Shaping a nanobody against CheD

An arginine sits on a short helix of CheD, a probable chemoreceptor glutamine deamidase from bacteria. Nearby strands and loops add nonpolar side chains and an aspartate, so this site offers a binder both kinds of charge and some greasy surface. Every structure here is a prediction, and every effect on binding is computed from those models rather than measured.

Target sequence: MNRIVIGVADLKISSNIEDMLITYALGSCIAVAVYDPVVKVGGLLHFMLPDSKLDLNKAKAAPAMFADTGIPLLFKSCYRLGAKKRRMIVKVAGGASSTDNSNYFRVGQKNITALRKIFWKNNVLIDGEDTGGGHNRTVSLDIFSGKVVVKNSSGVWKEL

Starting nanobody: QVQLVESGGGLVQAGGSLRLSCAASGAPVRFLNMTWFRQAPGKEREFVAAVRRNGGSTTYLPSVKGRFTISRDNAKNTVYLQMSSLKPEDTAVYYCGGGYSKNLIRESDIDYWGQGTQVTVSS

In silico complex, binder last:
Amino acid sequence: MNRIVIGVADLKISSNIEDMLITYALGSCIAVAVYDPVVKVGGLLHFMLPDSKLDLNKAKAAPAMFADTGIPLLFKSCYRLGAKKRRMIVKVAGGASSTDNSNYFRVGQKNITALRKIFWKNNVLIDGEDTGGGHNRTVSLDIFSGKVVVKNSSGVWKEL
Amino acid sequence: QVQLVESGGGLVQAGGSLRLSCAASGAPVRFLNMTWFRQAPGKEREFVAAVRRNGGSTTYLPSVKGRFTISRDNAKNTVYLQMSSLKPEDTAVYYCGGGYSKNLIRESDIDYWGQGTQVTVSS
């Protein structure tokens, strides 16, 4: 099993059944896991902010940072490996609230709202969701099985 | 190759109950939206019930709502149609279907079909 770590504002895709994609320390950030079970192509995105209009130069340089640029890039990257939109299984996690800073209090909620709006507009179902709350999360996607696992900072884990 | 095999059909008296099973192989049903259709003699195949993979939400043909229940058992890779309060007009060949489209109400949206199982409801 190969562990492939996805950093903040990044995405990776894989068609290698020995790969497990994993991303750590999701506070207000969102992990988006997508998987085509027919061709066994998966991708994992870790985005930070809801809207590329917040920083157009950064969106150009690092499109995975934003929901509206990162989510399309994730899907398009999977299509290059033979994935089909209609088959994509979509699971999402993250978007926790910060308790320390009122100006950043709603970044998690804004991220959740943005991702739901993007998927709704594109007629894509979210097949599993673990969003909100106050916990940090770790998310993994196993390319062989398509299994998505979320572990929170209190040590509780579940399959989505 | 994905294969769907229906079973559990037969002859039953009006007012009776029957449980149909649809065993899948070649793909996990947890990745599929699943549906039942039926075809009475001389009629077009019609939608009966569907269950989505995400959250398991269900949709029913109005004439069977409250009498039929679709369910899934992902561990057994099987989908069920529990039929109760059966009427002679429920007599048909029942087909299991599966697909990736969220709306499995139309035949064109079905990626995989079973061969069917006969249900006959006598008066």
């Amino acid at each position: 099993m190969n562990r492939i770590v996805i950093g903040v504002a990044d995405l990776k895709i894989s068609s290698n059944i020995e790969d497990m994609l994993i991303t750590y320390a999701l506070g207000s950030c969102i992990a988006v896991a997508v998987y085509d079970p027919v061709v066994k192509v998966g991708g994992l995105l870790h985005f930070m902010l809801p809207d590329s209009k917040l920083d157009l130069n950064k969106a150009k340089a690092a499109p995975a940072m934003f929901a509206d640029t990162g989510i399309p890039l994730l899907f398009k990257s999977c299509y290059r490996l033979g994935a089909k939109k209609r088959r994509m299984i979509v699971k999402v996690a993250g978007g926790a609230s910060s308790t320390d800073n009122s100006n950043y209090f709603r970044v998690g909620q804004k991220n959740i709202t943005a991702l739901r709006k993007i998927f709704w507009k594109n007629n894509v179902l979210i097949d599993g969701e673990d969003t909100g709350g106050g916990h940090n999360r770790t998310v993994s996607l196993d390319i062989f099985s398509g299994k998505v696992v979320v572990k929170n900072s209190s040590g509780v884990w579940k399959e989505l | 190759q994905v294969q769907l095999v229906e079973s559990g059909g037969g002859l039953v008296q009006a007012g009776g109950s029957l449980r149909l099973s649809c065993a899948a192989s070649g793909a996990p049903v947890r990745f599929l939206n699943m549906t039942w259709f039926r075809q009475a003699p001389g009629k077009e195949r019609e939608f009966v019930a569907a269950v989505r993979r995400n959250g398991g939400s269900t949709t029913y043909l109005p004439s069977v709502k409250g009498r039929f229940t679709i369910s899934r058992d992902n561990a057994k890779n099987t989908v069920y149609l529990q039929m109760s309060s059966l009427k002679p007009e429920d007599t048909a060949v029942y087909y299991c279907g599966g697909g990736y489209s969220k709306n499995l109400i139309r035949e064109s949206d079905i990626d995989y079909w079973g061969q069917g199982t006969q249900v006959t409801v006598s008066s």

Numbering runs sequentially along each chain, not by an antibody convention. Target residues are marked as CheD's, and all others belong to the nanobody. At the start, CDR1 meets the target through Arg30 and Phe31, CDR2 through Arg53 and Asn54, and CDR3 through Tyr100, Lys102 and Asp111. Each mutant is built on the best design so far and compared with it, and its swaps are dropped unless stated otherwise.

Problem: Asn54 lies against CheD Leu125 and Asp127 and hydrogen-bonds to the backbone of CheD Ile126, while Asp111 forms a salt bridge with the helix arginine, CheD Arg86. What does Asn54Lys/Asp111Thr do?

Solution: Predicted affinity is far lower, and no reliable pose emerges. Threonine cannot supply the bridge's negative charge, which is a plausible cause, though the lysine may share the blame.

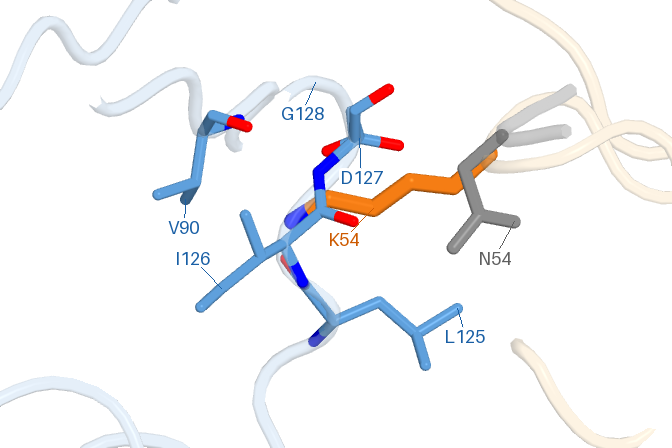
Asn54Lys laid onto the earlier pose near CheD Leu125, Ile126 and Asp127, with the old side chain gray, the new one orange and target residues blue. Dashes in these pictures mark polar contacts in a single prediction; the text goes by what most predictions agree on, which may be fewer bonds.

Problem: Phe31 rests on CheD Tyr35, Pro37 and Ile89, and Ser101 in CDR3 grazes CheD Arg86. How does Phe31Asn/Ser101Leu fare?

Solution: It ranks far worse and cannot be placed with confidence. A small, polar asparagine probably covers the nonpolar patch poorly, although the two swaps are not separated.

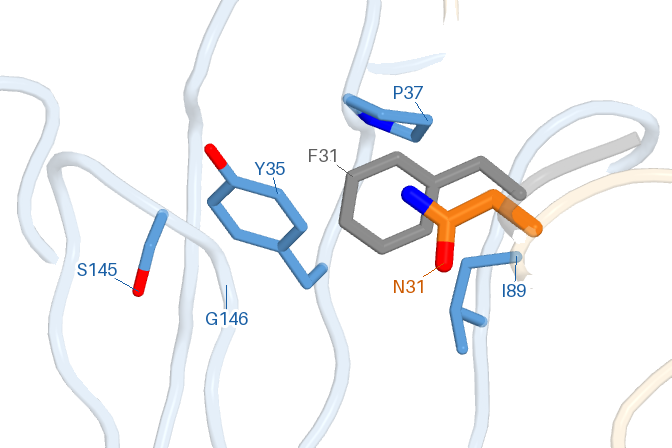
Phe31Asn beside CheD Tyr35, Pro37 and Ile89.

Problem: In CDR3, Gly99 has no lasting target contact, Lys102 hydrogen-bonds to CheD Asn123 and leans on CheD Leu125, and Asp109 only brushes CheD Arg86. What follows from Gly99Leu/Lys102Asn/Asp109Glu?

Solution: The trio is expected to enhance affinity and gives the new best design so far. Glu109 makes a salt bridge and a backbone hydrogen bond with CheD Arg86, perhaps because its extra methylene extends its reach. Asn102 stays against CheD Leu125 without the lysine's hydrogen bond, Leu99 finds no steady partner, and Tyr100 gains contact with CheD Pro37. The credit belongs to the set.

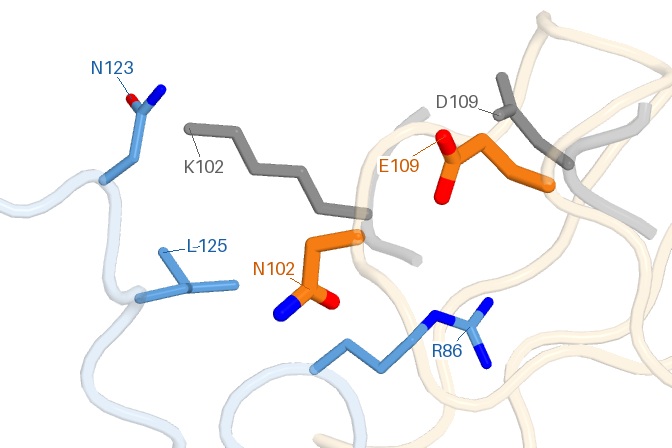
Lys102Asn and Asp109Glu with CheD Arg86, Asn123 and Leu125.

Problem: Asn54 now sits against CheD Asp127, and Asn102 against CheD Leu125. What is the effect of Asn54Ser/Asn102Asp?

Solution: The mutant ranks far worse. Ser54 adds hydrogen bonds to CheD Asp127 and Asp102 still touches CheD Leu125, so the contacts do not explain the drop. One possibility is the cost of putting a carboxylate against nonpolar surface.

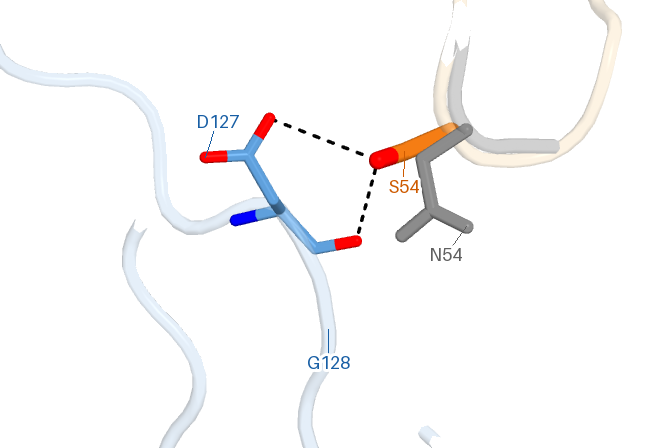
Asn54Ser next to CheD Asp127 and Gly128.

Problem: Arg52 in CDR2 skims CheD Leu125, and Glu109 pairs with CheD Arg86. Where does Arg52Gln/Glu109Gly rank?

Solution: It ranks far worse. Neither new residue holds a steady contact with the target. Losing the salt bridge and backbone hydrogen bond at 109 is the likelier reason, since Arg52 touches so little.

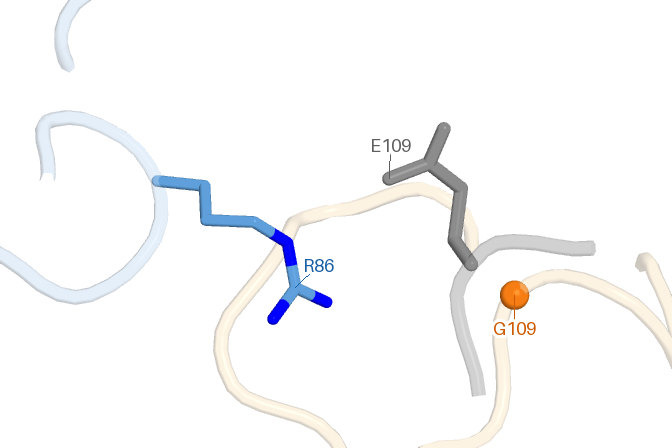
Glu109Gly and CheD Arg86.

Problem: Phe31 covers CheD Tyr35, Pro37 and Ile89, and Asn54 touches CheD Asp127. What happens with Phe31Leu/Asn54Lys?

Solution: The pair is expected to reduce affinity sharply, and the modelled pose is unreliable. A lysine near an aspartate looks attractive on paper, but both mutants carrying it fare badly, each with a second swap that could be responsible.

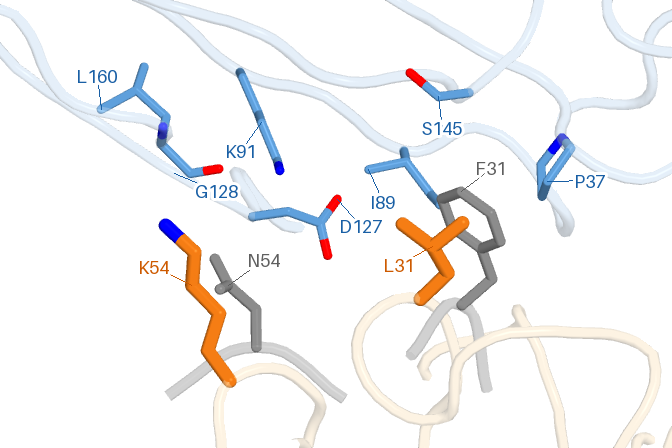
Phe31Leu and Asn54Lys with CheD Pro37, Ile89, Lys91 and Asp127.

Problem: Tyr100 lies across CheD Pro37, Val38 and Arg87, while Asn54 adjoins CheD Asp127. How does Asn54Asp/Tyr100Met compare?

Solution: Its predicted affinity is much lower, with no trustworthy pose to inspect. Asp54 may repel the target's aspartate, and methionine lacks tyrosine's broad, flat face. Either could matter.

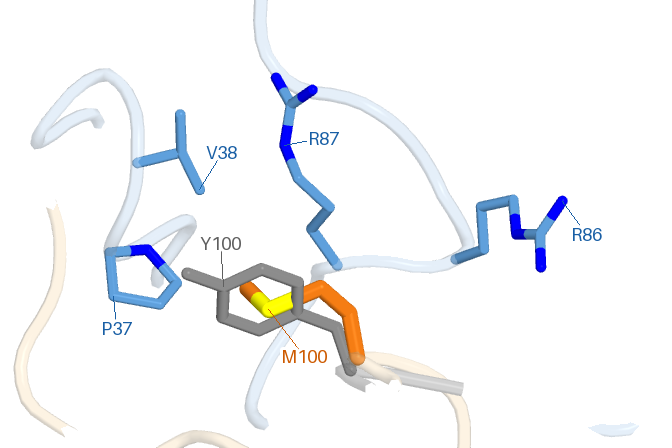
Tyr100Met among CheD Pro37, Val38, Arg86 and Arg87.

Problem: Asn54 meets CheD Asp127, and Ser101 hardly reaches CheD Arg86. What comes of Asn54Phe/Ser101Gly?

Solution: Predicted affinity is about unchanged, so the best design so far stands. Phe54 spreads over CheD Ile89, Lys91 and Asp127, while Gly101 remains at the fringe of CheD Arg86. There seems to be room for a ring at 54, but the wider contact brings no net gain in this pairing.

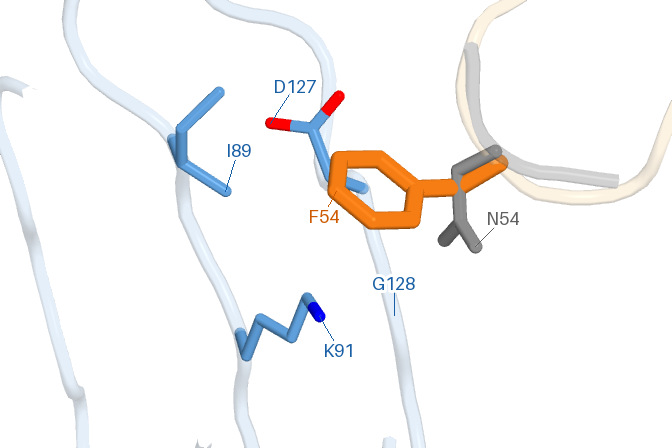
Asn54Phe with CheD Ile89, Lys91 and Asp127.

Problem: Asn54Leu/Tyr100Ser replaces the amide beside CheD Asp127 and the ring on CheD Pro37, Val38 and Arg87. What is the result?

Solution: A large reduction in affinity is expected, and the nanobody's placement is uncertain. Because position 54 can accommodate a bulky nonpolar residue, suspicion falls mainly on serine being too small to stand in for Tyr100.

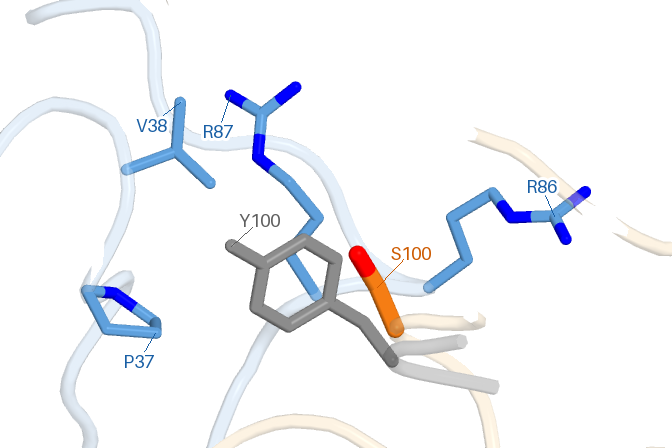
Tyr100Ser near CheD Pro37, Val38 and Arg87.

Problem: Asn102 leans on CheD Leu125, and Tyr112 in CDR3 just grazes CheD Val38. What does Asn102Asp/Tyr112Phe do?

Solution: Despite the similar shapes, it ranks far worse. Asp102 keeps its contact with CheD Leu125, Phe112 has no steady partner, and Glu109 loses its backbone hydrogen bond to CheD Arg86. Both mutants with Asp102 fall steeply, which suggests that this spot prefers the neutral amide, a hydrogen-bond donor, to the acid.

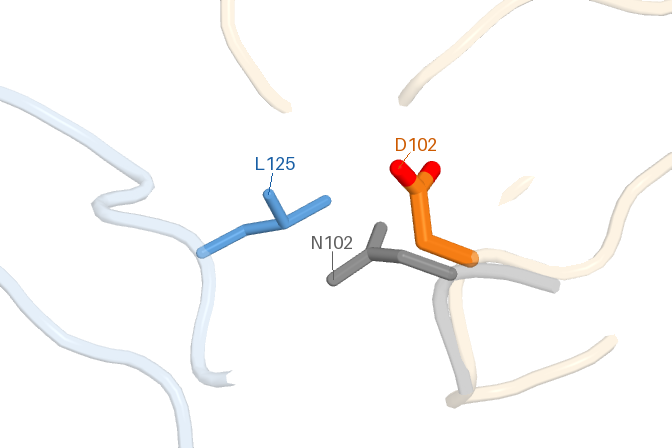
Asn102Asp beside CheD Leu125.

Problem: Phe31 and Tyr100 share CheD Pro37, the former also touching CheD Tyr35 and Ile89 and the latter CheD Val38 and Arg87. How does Phe31Leu/Tyr100Gly fare?

Solution: Predicted affinity is far lower, and no convincing complex forms in the model. Removing both rings probably strips away much of the nonpolar contact, and glycine may also loosen CDR3.

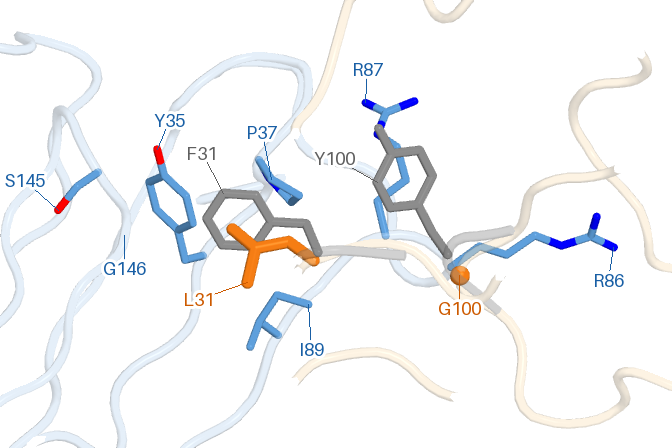
Phe31Leu and Tyr100Gly with CheD Tyr35, Pro37, Arg87 and Ile89.

Problem: Phe31Leu/Glu109Trp changes the ring on CheD Tyr35, Pro37 and Ile89 and the acid paired with CheD Arg86. Where does it rank?

Solution: It ranks worse, though less severely than the other Leu31 mutants. Leu31 retains CheD Pro37 and Ile89 but loses CheD Tyr35. Trp109 keeps the backbone hydrogen bond and lies against CheD Arg86 without a salt bridge. Each swap appears to preserve only part of the old residue's role.

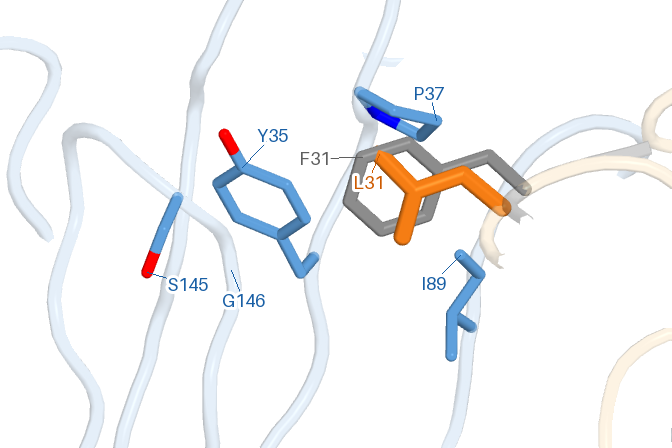
Phe31Leu near CheD Tyr35, Pro37 and Ile89.

Problem: Arg53 rests on CheD Ile89 and forms a salt bridge with CheD Asp127, while Tyr100 covers CheD Pro37, Val38 and Arg87. What follows from Arg53Lys/Tyr100Leu?

Solution: These swaps are expected to reduce affinity greatly, and they leave the pose in doubt. Keeping a positive charge and a hydrophobic side chain is not enough, so the flat shape of the guanidinium, the ring or both may matter.

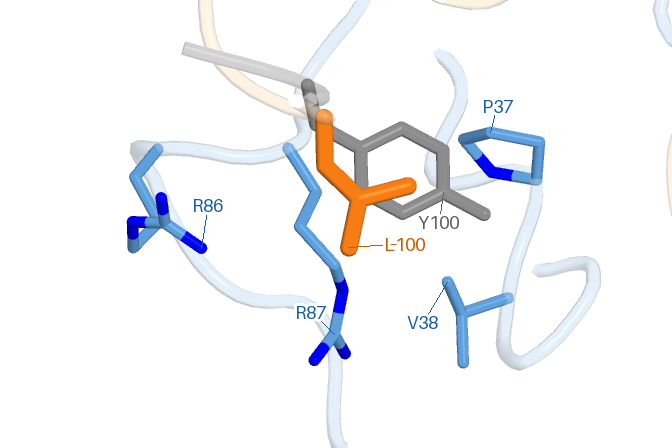
Tyr100Leu laid onto the earlier pose, with CheD Pro37, Val38 and Arg87.

Problem: With Phe31 on CheD Tyr35, Pro37 and Ile89, and Ser101 at the edge of CheD Arg86, what happens in Phe31His/Ser101Gly?

Solution: Predicted affinity is higher, and both swaps carry forward. His31 gives up CheD Tyr35 but holds CheD Pro37 and Ile89 and adds a hydrogen bond to the backbone of CheD Ser145. Gly101 still makes only glancing contact. Histidine may succeed by combining a flat ring with polar nitrogens, a combination that neither leucine nor asparagine offers, though it is not tested alone.

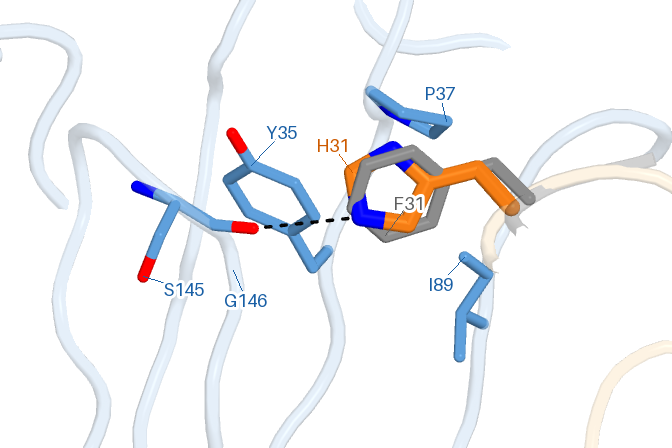
Phe31His with CheD Tyr35, Pro37, Ile89 and Ser145.

Problem: Arg30 hydrogen-bonds to the backbone of CheD Ser145, and Asp111 bridges to CheD Arg86. What is the effect of Arg30Ser/Asp111Gln?

Solution: The mutant ranks far worse and has no dependable pose. Serine may be too short for the backbone bond, and glutamine is uncharged. As with Asp111Thr, removing this acid accompanies a large loss without being isolated as its cause.

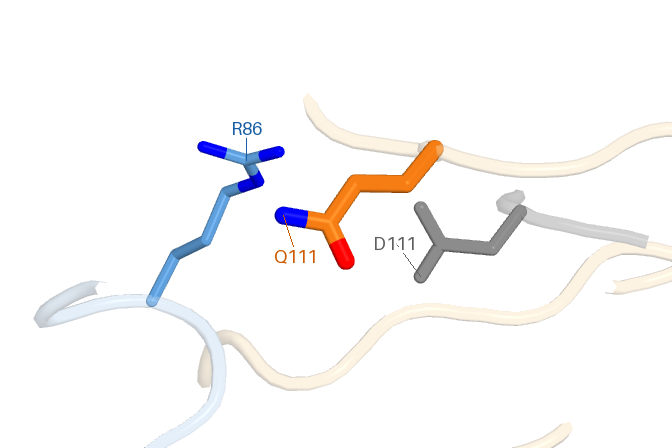
Asp111Gln and CheD Arg86.

Problem: Neither Asn33 in CDR1 nor Gly56 in CDR2 touches the target consistently. How does Asn33His/Gly56Ser compare?

Solution: It ranks better and becomes the best design so far. His33 brushes CheD Asp127, Ser56 has no steady contact, and Arg53 now presses against CheD Asp127 as well as bridging to it. These small changes explain little, but the swaps may help to position the loops.

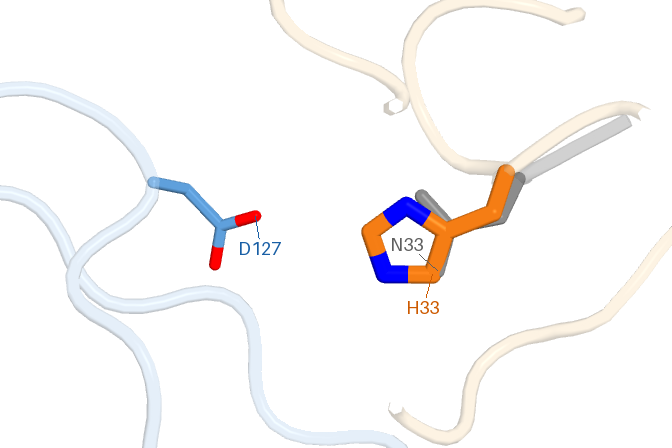
Asn33His near CheD Asp127.

Problem: Arg52 now lies on CheD Leu125, and Arg53 touches CheD Ile89 while pairing with CheD Asp127. What comes of Arg52Lys/Arg53Tyr?

Solution: Much lower affinity is predicted, and the binding geometry is unresolved. Tyrosine cannot form the salt bridge, which is a likely cost, though the swap at 52 may add to it.

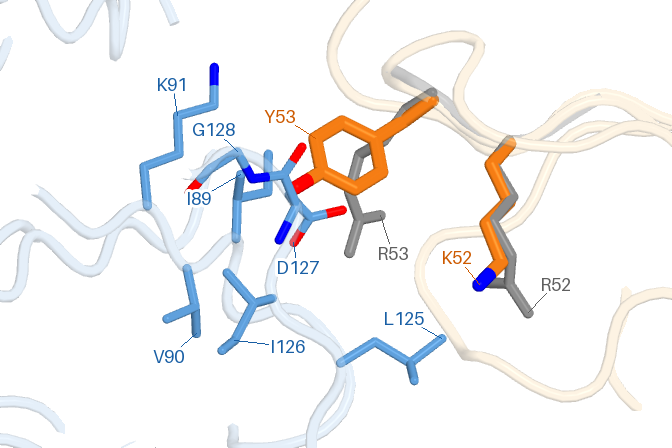
Arg52Lys and Arg53Tyr laid onto the earlier pose, with CheD Ile89, Leu125 and Asp127.

Problem: Val29 in CDR1 has no steady target contact, and Gly101 scarcely meets CheD Arg86. What does Val29Ile/Gly101Ile do?

Solution: The pair is expected to enhance affinity, and both swaps are kept. Ile101 settles against CheD Arg86, while Ile29 stays out of steady contact. Asn102 gains contact with that arginine, a backbone-to-backbone hydrogen bond with it, and a hydrogen bond to the backbone of CheD Lys85. The branched isoleucine may stiffen CDR3 while covering the arginine's hydrocarbon stem, although an indirect contribution from Ile29 remains possible.

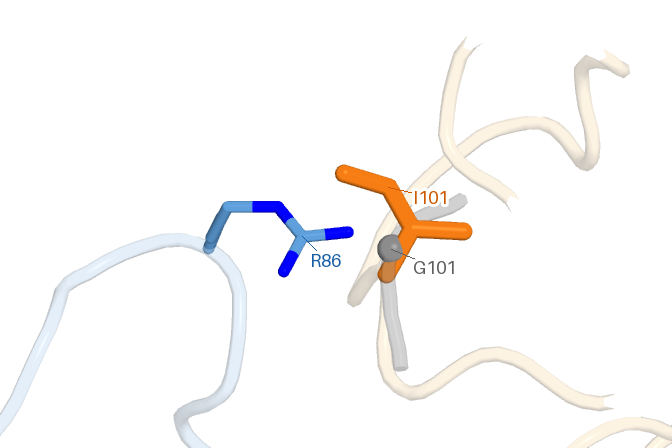
Gly101Ile beside CheD Arg86.

This mutant is the best design overall. It ranks far better than the start, and its predicted interface is confident. Relative to the starting nanobody it carries Val29Ile/Phe31His/Asn33His/Gly56Ser/Gly99Leu/Ser101Ile/Lys102Asn/Asp109Glu.

Final nanobody: QVQLVESGGGLVQAGGSLRLSCAASGAPIRHLHMTWFRQAPGKEREFVAAVRRNGSSTTYLPSVKGRFTISRDNAKNTVYLQMSSLKPEDTAVYYCGGLYINNLIRESEIDYWGQGTQVTVSS

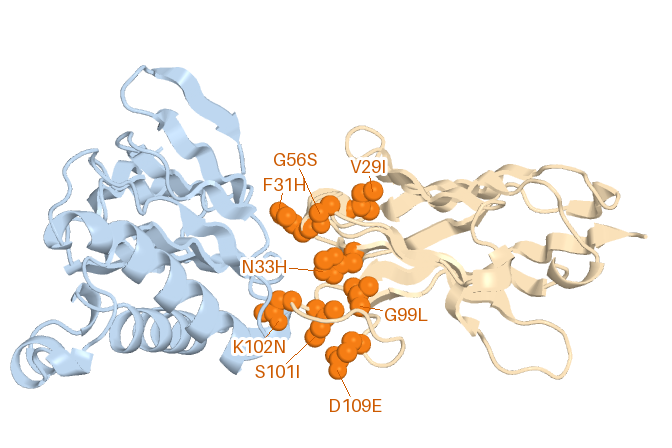
The whole final complex, with CheD pale blue, the nanobody pale orange and side chains that differ from the start as orange spheres.

The predictions favor a binder that surrounds CheD Arg86, with acids at 109 and 111 for its charge and isoleucine at 101 for packing. Next door they favor neutral Asn102, which in the final model hydrogen-bonds to the backbone of CheD Lys85, Arg86, Met88 and Leu125, while Asn103 bonds to the backbone of CheD Asn123.

Around CheD Pro37 they favor flat rings: tyrosine at 100, and histidine at 31, which touches CheD Tyr35 in the final model and joins Arg30 in bonding to the backbone of CheD Ser145. Opposite CheD Ile89 and Asp127 they favor arginine at 53, with asparagine at 54 and apparent room there for phenylalanine.

Since the swaps come in groups, the cautions are inferences. The predictions argue against removing the acids at 109 or 111, replacing Arg53, placing an acid at 102 or a charge at 54, and trading the rings at 31 or 100 for small or aliphatic side chains.